# Nanobody variants against a DUF6881 protein

The target is a DUF6881 domain-containing protein from Pseudomonadota: MNYLKVRWNHANPNDPVLLMSELDADRYEVRKVEVFADKRLGFAGKDQSSEKTILGEKPVPSASDIAADSQFVVETLDAEEFEKIWLAAVSGSRWQS

The starting nanobody, numbered sequentially along its chain: EVQLLESGGGEVQPGGSLRLSCAASGFTLSDDDMSWYRQAPGKQREWVSVIFKGGGISYAESVKGRFTISRDNAKNTLYLQMSSLRAEDTAVYYCVRIERRGRNPWLVATAYWGQGTLVTVKP

Here is the predicted structure of the unmutated complex.
């Protein structure tokens, strides 16, 4: 599994400011966590997802292709860090629905 | 069928102004994020500006204060008002539709692109 962390610089409250992905060998997302400006977490995986977060339908481009667009900053992410964030997102049963 | 048709390019003196237009058909322009990109001869494509579905706007640092993105939803048309043009602004300018439903924001390579309009800033 490969892990990707992308910071997205924008002022739109309806889009995430940080996207973190677990990628398979073909670079398809198998799990994803999105962080919004108000610190909400969205998540998506095979068997569970928060309401508005969806796994990408296409392979994720290389880190260098993503970083070529100045809206994005690619940062490092490893499996241990991703698992912590995933558990926080999924266990966020304290969400006020 | 989705179509994006850019117009308004041409030759201009340094310090001059141009307004680019992008007529959209086959979709409602305000339902998606819309961007301008440019490509100078021998260079990689470069992001210029985006207007998000919800109305938020961002610019590349190289064009801030000189370029203004806007849209007219009644005409289904995206605009780029360019002013204080410089030689380094010479490029083919592309209108780009980013359909965000179920997609990541960095999929610009698979987005819908117009054919481009040439802007030449004379020496």
């Amino acid at each position: 599994m490969n892990y990707l962390k992308v910071r997205w610089n924008h002022a739109n409250p309806n889009d995430p400011v940080l996207l973190m992905s677990e990628l398979d060998a073909d670079r398809y997302e198998v799990r994803k966590v999105e962080v919004f400006a108000d610190k909400r977490l969205g998540f998506a995986g095979k068997d569970q997802s928060s309401e508005k977060t969806i796994l990408g339908e296409k392979p994720v481009p290389s880190a260098s292709d993503i970083a070529a667009d100045s809206q994005f900053v690619v940062e490092t992410l490893d499996a241990e860090e991703f698992e912590k964030i995933w558990l926080a997102a999924v266990s966020g049963s304290r969400w006020q629905s | 069928e989705v179509q994006l048709l850019e117009s308004g390019g041409g030759e201009v003196q340094p310090g001059g102004s141009l307004r680019l237009s992008c007529a959209a058909s086959g979709f409602t322009l305000s339902d998606d994020d819309m961007s301008w990109y440019r490509q100078a001869p021998g260079k990689q494509r470069e992001w210029v500006s985006v207007i998000f579905k919800g109305g938020g706007i961002s610019y590349a640092e190289s064009v801030k204060g000189r370029f203004t993105i806007s849209r007219d939803n009644a005409k289904n048309t995206l605009y780029l008002q360019m002013s204080s043009l410089r030689a380094e602004d010479t490029a083919v300018y592309y209108c780009v539709r980013i359909e965000r439903r179920g997609r990541n924001p960095w999929l610009v390579a698979t987005a819908y692109w117009g054919q481009g309009t040439l802007v030449t800033v004379k020496p």

All structures and outcomes here are computed rather than measured, with each effect inferred by comparing predicted interfaces.

## CDR2 and the middle of CDR3

Problem: The starting binder has no reliable pose, so the contacts of its Phe52 in CDR2 and Leu107 in CDR3 are unknown. Is F52V+L107I a good or bad idea for predicted binding?

Solution: A bad idea; predicted binding drops. The pose remains uncertain, leaving no contacts to explain the loss, and the start stays the running best.

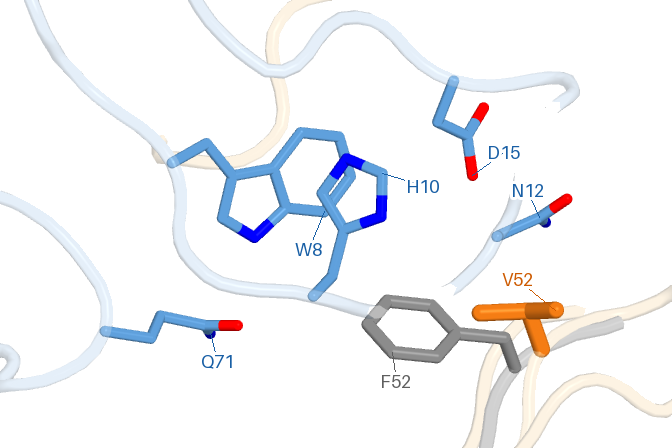
F52V near target Trp8, His10 and Asn12, with the old side chain gray, the new one orange and target residues blue. Each close-up shows one of several predicted models, with close polar atoms joined by dashes; the description keeps to bonds found in a majority of the models.

Problem: Binder Gly102 and Asn104, both in CDR3, have no known partners. Does G102M+N104W reduce predicted affinity?

Solution: Yes, it reduces predicted affinity, and the binder still cannot be placed reliably. Two bulky side chains may crowd the loop, though their effects cannot be separated.

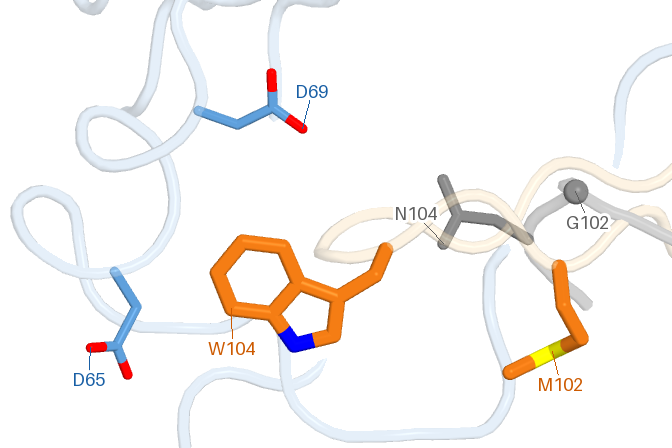
G102M+N104W near target Asp65 and Asp69, with the old binder laid onto the new pose.

Problem: R103D+N104F reverses a charge and adds an aromatic ring at CDR3 positions whose contacts are unresolved. Does this variant gain or lose predicted affinity?

Solution: It loses predicted affinity. Without a trustworthy pose, neither mutation can be tied to the decline.

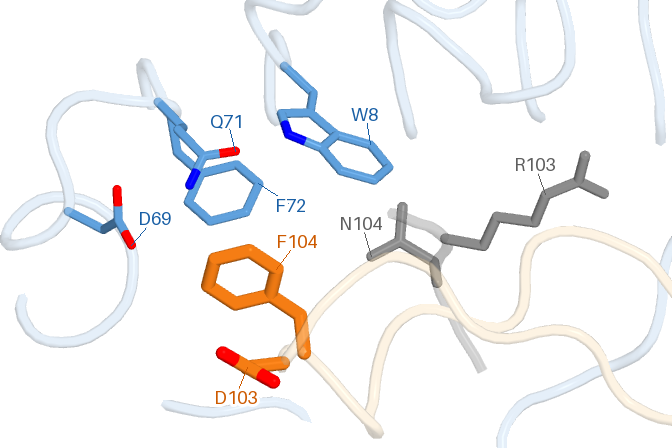
R103D+N104F near target Trp8, Gln71 and Phe72, with the old binder laid onto the new pose.

Problem: What binder Trp106 touches from its place in CDR3 is also unclear. What happens to predicted affinity when W106I is introduced?

Solution: Predicted affinity holds about steady, and the mutation is not kept. Neither design docks convincingly, so the tie says little about this position in a well-formed interface.

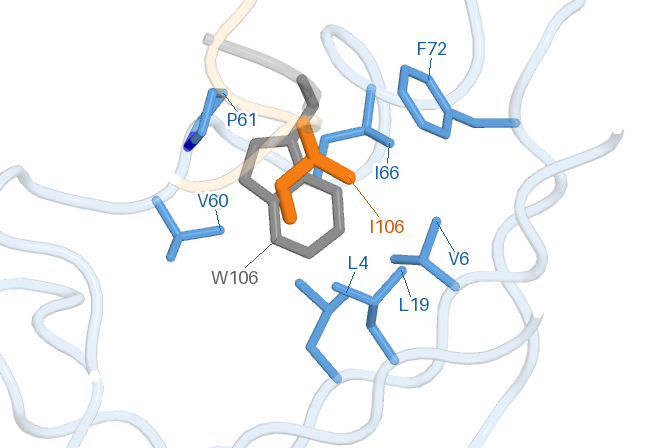
W106I among target Val6, Leu19, Val60, Ile66 and Phe72.

Problem: N104L alone swaps the binder's polar Asn104, still without assigned partners, for a hydrophobic residue of similar size. Good idea or bad for modelled binding?

Solution: Bad idea; modelled binding drops. The pose is again unsettled, but the results so far suggest that position 104 prefers a polar side chain.

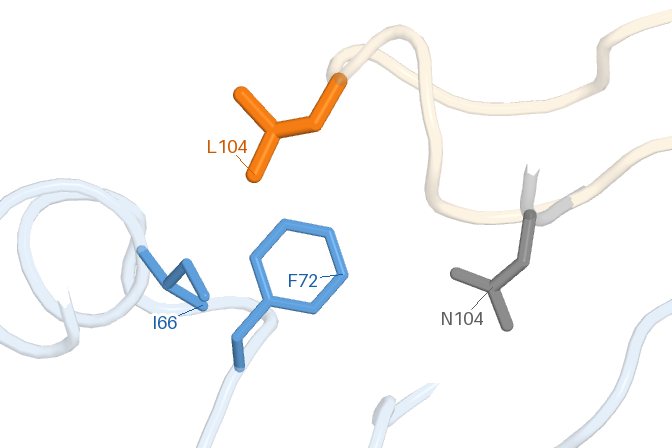
N104L near target Ile66 and Phe72, with the old binder laid onto the new pose.

## The flanks of CDR3 and the CDR2 turn

Problem: Arg101, Asn104 and Thr110 in the binder's CDR3 have no dependable contacts. Does R101E+N104T+T110Y reduce predicted affinity?

Solution: No, it raises predicted affinity greatly, and this variant becomes the running best, with a defined pose. Binder Glu101 lies against the target's Gly56, Glu57 and Lys58 loop, hydrogen bonding to the Glu57 backbone despite the nearby like charge. Binder Thr104 hydrogen bonds to target Lys32, while Tyr110 rests on target Lys58 and bonds to the backbone of neighboring Pro59. Glutamate may suit these lysine-bearing surroundings better than arginine, but no mutation can be credited alone.

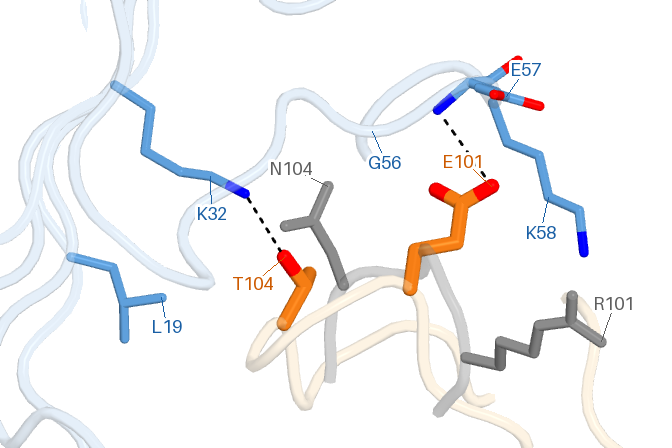
R101E+N104T near target Lys32, Glu57 and Lys58, with the old binder laid onto the new pose.

Problem: Binder Gly56 in CDR2 has no consistent partner, while Tyr110 meets target Lys58 and Pro59. Does the G56T+Y110T variant gain or lose predicted affinity?

Solution: It gains predicted affinity and becomes the running best. Binder Thr56 sits against target Ala11 and Asn12, while the restored Thr110 only grazes target Lys58. The added CDR2 contact may outweigh whatever the tyrosine supplied.

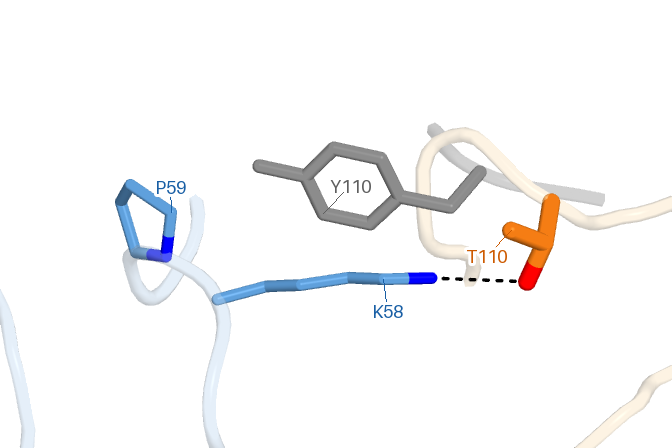
Y110T beside target Lys58 and Pro59.

Problem: Binder Ser58 brushes target Asn9, His10 and Ala11, Arg100 forms a salt bridge with target Asp15, and Trp106 nestles among target Val6, Leu19, Val60, Pro61, Ile66 and Phe72. What happens to predicted affinity with S58T+R100S+W106F?

Solution: Predicted affinity falls sharply, and the pose becomes unreliable. Removing a salt bridge while shrinking the ring in a hydrophobic pocket is a plausible cause, though each mutation's share is unknown.

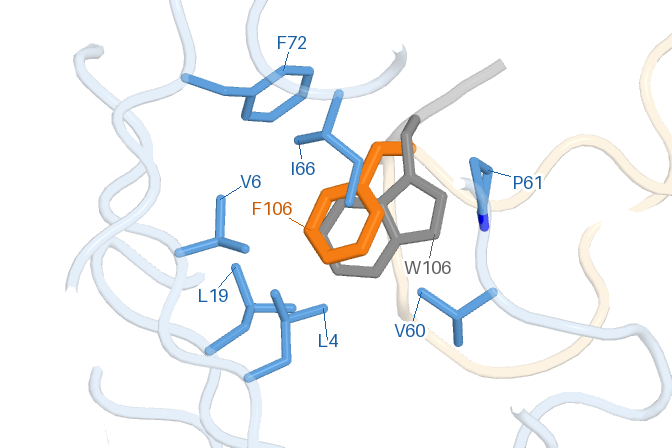
W106F among target Val6, Leu19, Pro61, Ile66 and Phe72.

## The CDR3 tip and the CDR2 rim

Problem: Binder Arg103 forms a salt bridge with target Glu34, hydrogen bonds to target Thr53 and the Asn14 backbone, and touches target Pro16, Phe36 and Lys52. Binder Pro105 rests on target Trp8, Leu19 and Phe72. Is R103P+P105E a good or bad idea for predicted binding?

Solution: A bad idea; predicted binding drops steeply, and no dependable pose remains. Proline cannot reproduce arginine's polar bonds, and glutamate would bring charge to a hydrophobic patch, so either could be responsible.

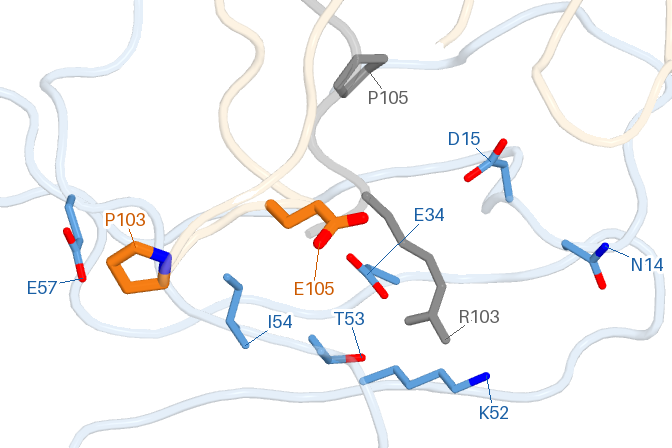
R103P+P105E laid onto the earlier pose, near target Asn14, Glu34, Lys52 and Thr53.

Problem: Binder Ser58 in CDR2 makes only glancing contact with target Asn9, His10 and Ala11. Does S58P reduce computed affinity?

Solution: Yes, it reduces computed affinity greatly. Binder Pro58 meets target Gln71, and CDR3 adds contacts with target Leu19 and Val60. However, framework Tyr37 loses its hydrogen bond to target Asp69, and binder Phe52 leaves target His10 and Asn12. Proline probably distorts the backbone, shifting how the binder sits.

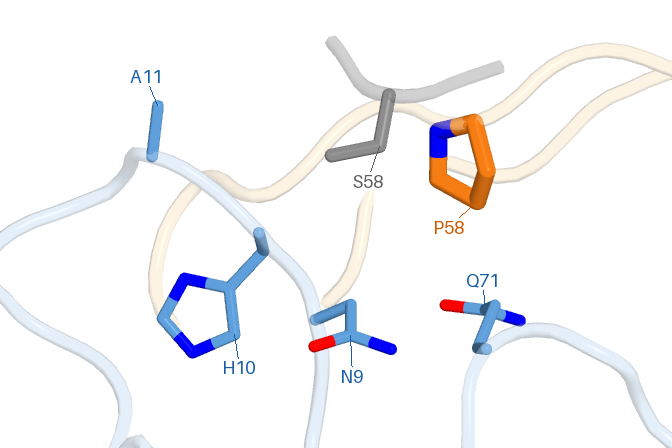
S58P near target Asn9, His10, Ala11 and Gln71.

Problem: Binder Thr56 touches target Ala11 and Asn12, Glu101 holds the target loop around Glu57, and Trp106 fills the hydrophobic pocket. Does T56R+E101W+W106I gain or lose predicted affinity?

Solution: It loses a great deal of predicted affinity, and its placement becomes uncertain. Three contact sites change together, so the loss cannot be pinned on one. Isoleucine may underfill the pocket, a cost that could have gone unseen in the poorly docked start.

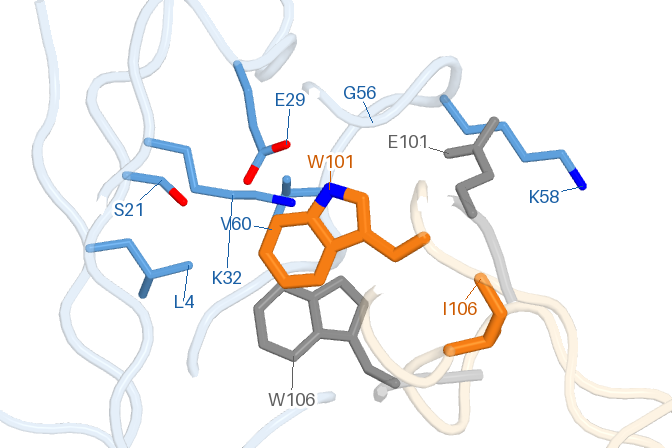
E101W+W106I with target Leu4, Lys32, Gly56, Lys58 and Val60.

Problem: Binder Thr56 still lies on target Ala11 and Asn12, and Thr110 just reaches target Lys58. What happens to predicted affinity when T56Y+T110S is introduced?

Solution: Predicted affinity rises, and both mutations join the running best. Binder Tyr56 extends its packing to target Pro13, and Ser110 hydrogen bonds to target Lys58. Either the broader ring surface or the new bond could explain the gain, which comes even though binder Asp33 now sits near the like-charged target Asp15.

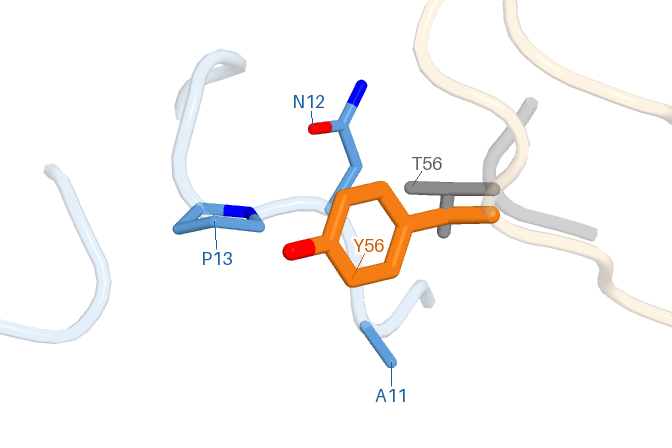
T56Y beside target Ala11, Asn12 and Pro13.

Problem: Binder Phe52 presses against target Trp8, His10 and Asn12. Is adding a hydroxyl through F52Y a good or bad idea for modelled binding?

Solution: A bad idea; modelled binding drops. Tyr52 hydrogen bonds to target Trp8 and Gln71, and binder Asp33 is no longer close to target Asp15, but packing against target Asn12 disappears. The new bonds may not repay the cost of stripping water from the hydroxyl and making room for it.

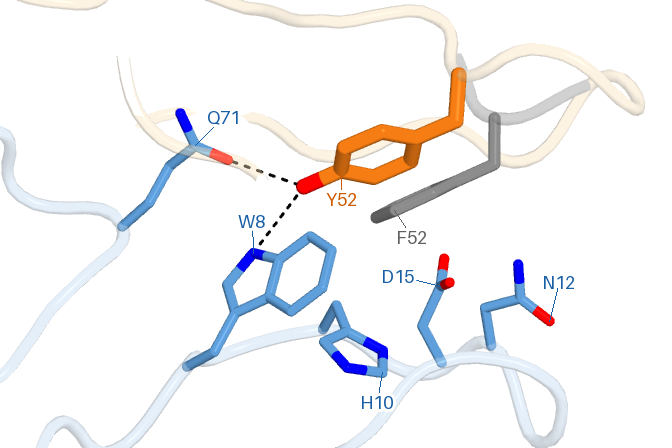
F52Y near target Trp8, His10, Asn12 and Gln71.

## Central CDR3 and the aromatic residues of CDR2

Problem: Binder Thr104 hydrogen bonds to Lys32 on a target strand. Does T104N, which restores the starting residue, reduce predicted affinity?

Solution: No, it raises predicted affinity, and the variant becomes the running best. Asn104 bonds to both Glu29 and Lys32 of the target, probably because its amide reaches farther and can both donate and accept hydrogen bonds. The binder's Gly102 backbone also bonds to target Lys32, and Glu101 to the target Lys58 backbone. These gains seem to outweigh lost packing on target Ala11, Pro16 and Glu34.

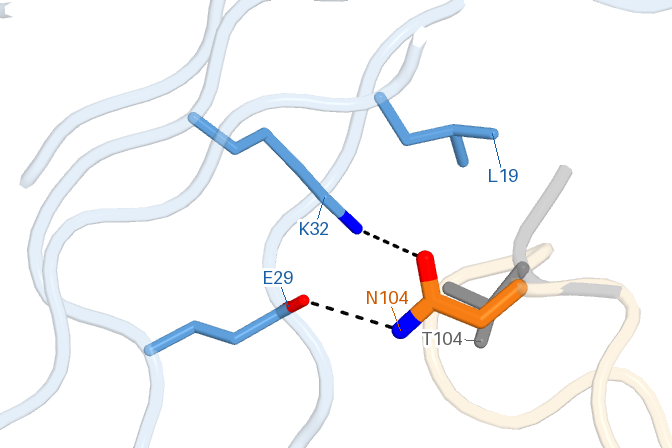
T104N beside target Leu19, Glu29 and Lys32.

Problem: Binder Phe52 covers target Trp8, His10 and Asn12, while Glu101 bonds to the backbone of target Glu57 and Lys58. Does F52L+E101K gain or lose predicted affinity?

Solution: It loses predicted affinity heavily. Leu52 retains only target Trp8, and Lys101 hardly reaches target Glu57. Binder Tyr56 slides from target Pro13 toward His10 and Ala11, and binder Gly102 and Arg103 lose hydrogen bonds. Both mutations may contribute, since leucine covers less surface and lysine's side chain cannot accept bonds from backbone amides.

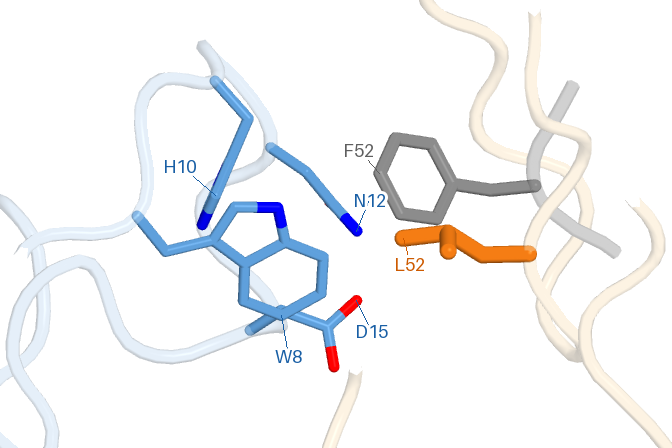
F52L near target Trp8, His10, Asn12 and Asp15.

Problem: Binder Pro105 leans on the rings of target Trp8 and Phe72. What happens to computed affinity with P105A?

Solution: Computed affinity falls. Ala105 touches only target Trp8, binder Gly102 loses its bond to target Lys32, and binder Arg103 shifts from target Ile54 toward Asn14, Pro16 and Glu34. Proline likely provides both nonpolar surface and a restraint on the loop's shape.

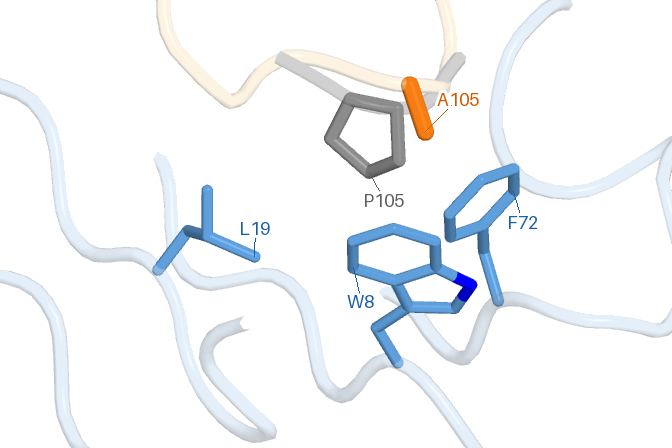
P105A beside target Trp8, Leu19 and Phe72.

Problem: In the running best, Arg103 hydrogen bonds to the target Lys52 backbone and lies along target Ile54. R103Y: good idea or bad for predicted binding?

Solution: Bad idea; predicted binding drops sharply. Tyr103 contacts target Ile54, Gly56 and Glu57, and its backbone bonds to target Lys32. Binder Glu101 gains a salt bridge with target Lys58, but Arg100 loses its own with target Asp15, and framework Trp47 leaves target Asp69. The ring appears to draw CDR3 toward a different patch at the expense of contacts elsewhere.

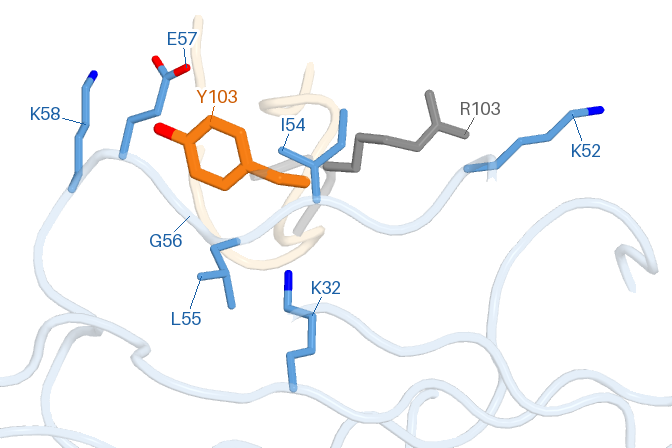
R103Y near target Lys32, Lys52, Ile54 and Glu57.

Problem: Binder Glu101 grips the backbone of target Glu57 and Lys58, and Asn104 links target Glu29 and Lys32. Does E101R+N104F reduce predicted affinity?

Solution: Yes, it reduces predicted affinity severely, leaving no credible pose. Both mutations probably disrupt the hydrogen bond network, in keeping with earlier variants that placed a positive charge at 101 or a hydrophobic residue at 104.

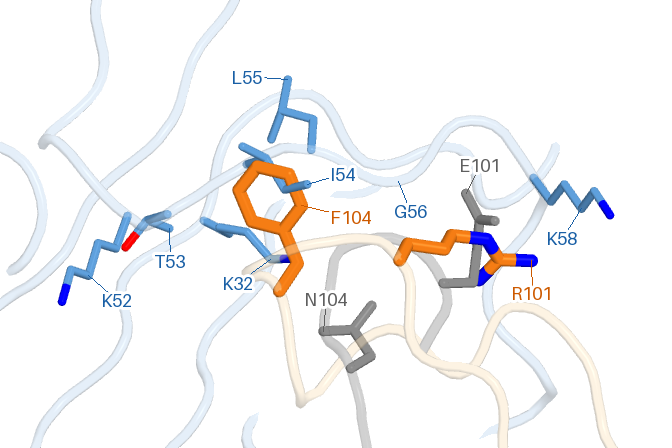
E101R+N104F laid onto the earlier pose, near target Lys32, Ile54, Gly56 and Lys58.

Problem: Binder Tyr56 rests on target Asn12 and Pro13, and Glu101 on the target loop from Gly56 to Lys58. Does Y56G+E101R gain or lose predicted affinity?

Solution: It loses predicted affinity by a wide margin, and the binder can no longer be placed with confidence. This variant differs from the start only by T110S, suggesting that Ser110 alone cannot secure the interface.

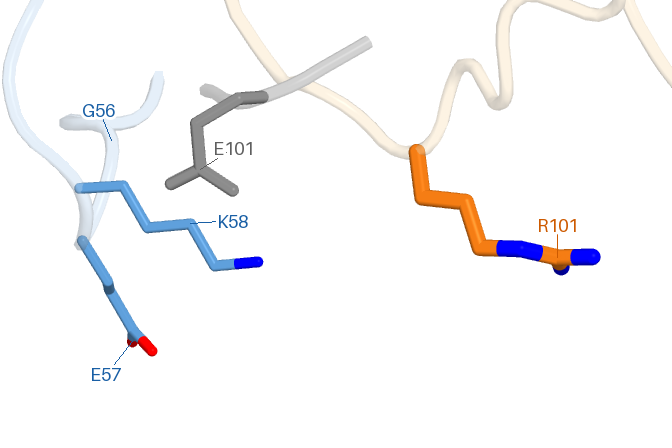
E101R laid onto the earlier pose, beside target Gly56, Glu57 and Lys58.

## The whole interface

The best design overall is the running best reached with T104N. It differs from the start by G56Y+R101E+T110S, has a confidently modelled interface and is predicted to bind far better.

Its sequence: EVQLLESGGGEVQPGGSLRLSCAASGFTLSDDDMSWYRQAPGKQREWVSVIFKGGYISYAESVKGRFTISRDNAKNTLYLQMSSLRAEDTAVYYCVRIEREGRNPWLVASAYWGQGTLVTVKP

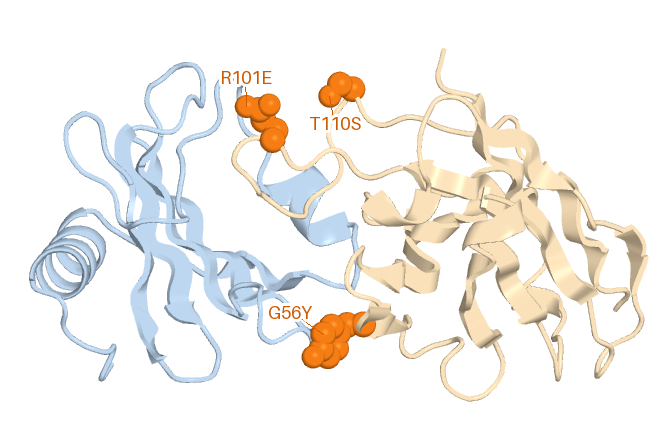
The final complex, with the target pale blue, the binder pale orange and side chains that differ from the start as orange spheres.

The predictions favor a CDR3 that combines a hydrophobic tip with a polar network. At the tip, binder Pro105 meets target Trp8 and Phe72, while Trp106 fills the pocket lined by target Val6, Leu19, Val60, Pro61, Ile66 and Phe72. In the network, binder Arg100 pairs with target Asp15, Glu101 bonds to the target backbone at Glu57 and Lys58, Arg103 reaches the target Lys52 backbone, and Asn104 links target Glu29 and Lys32, with the Gly102 backbone also holding that lysine. Single mutations support Arg103, Asn104 and Pro105, whereas the case for Arg100, Glu101 and Trp106 rests on contacts and combined mutations.

In CDR2, the predictions favor phenylalanine at 52 against target Trp8, His10 and Asn12. They also favor tyrosine at 56 against target Asn12 and Pro13, although its gain is shared with Ser110 in CDR3. Framework Tyr37 and Trp47 complete the interface around target Asp69 and Gln71.

On the binder, the predictions argue against a hydroxyl on the ring at 52, proline at 58, tyrosine at 103, hydrophobic residues at 104, alanine at 105 and, less directly, positive charge at 101. They give no reason to accept a new contact if it displaces those that already hold the binder in place.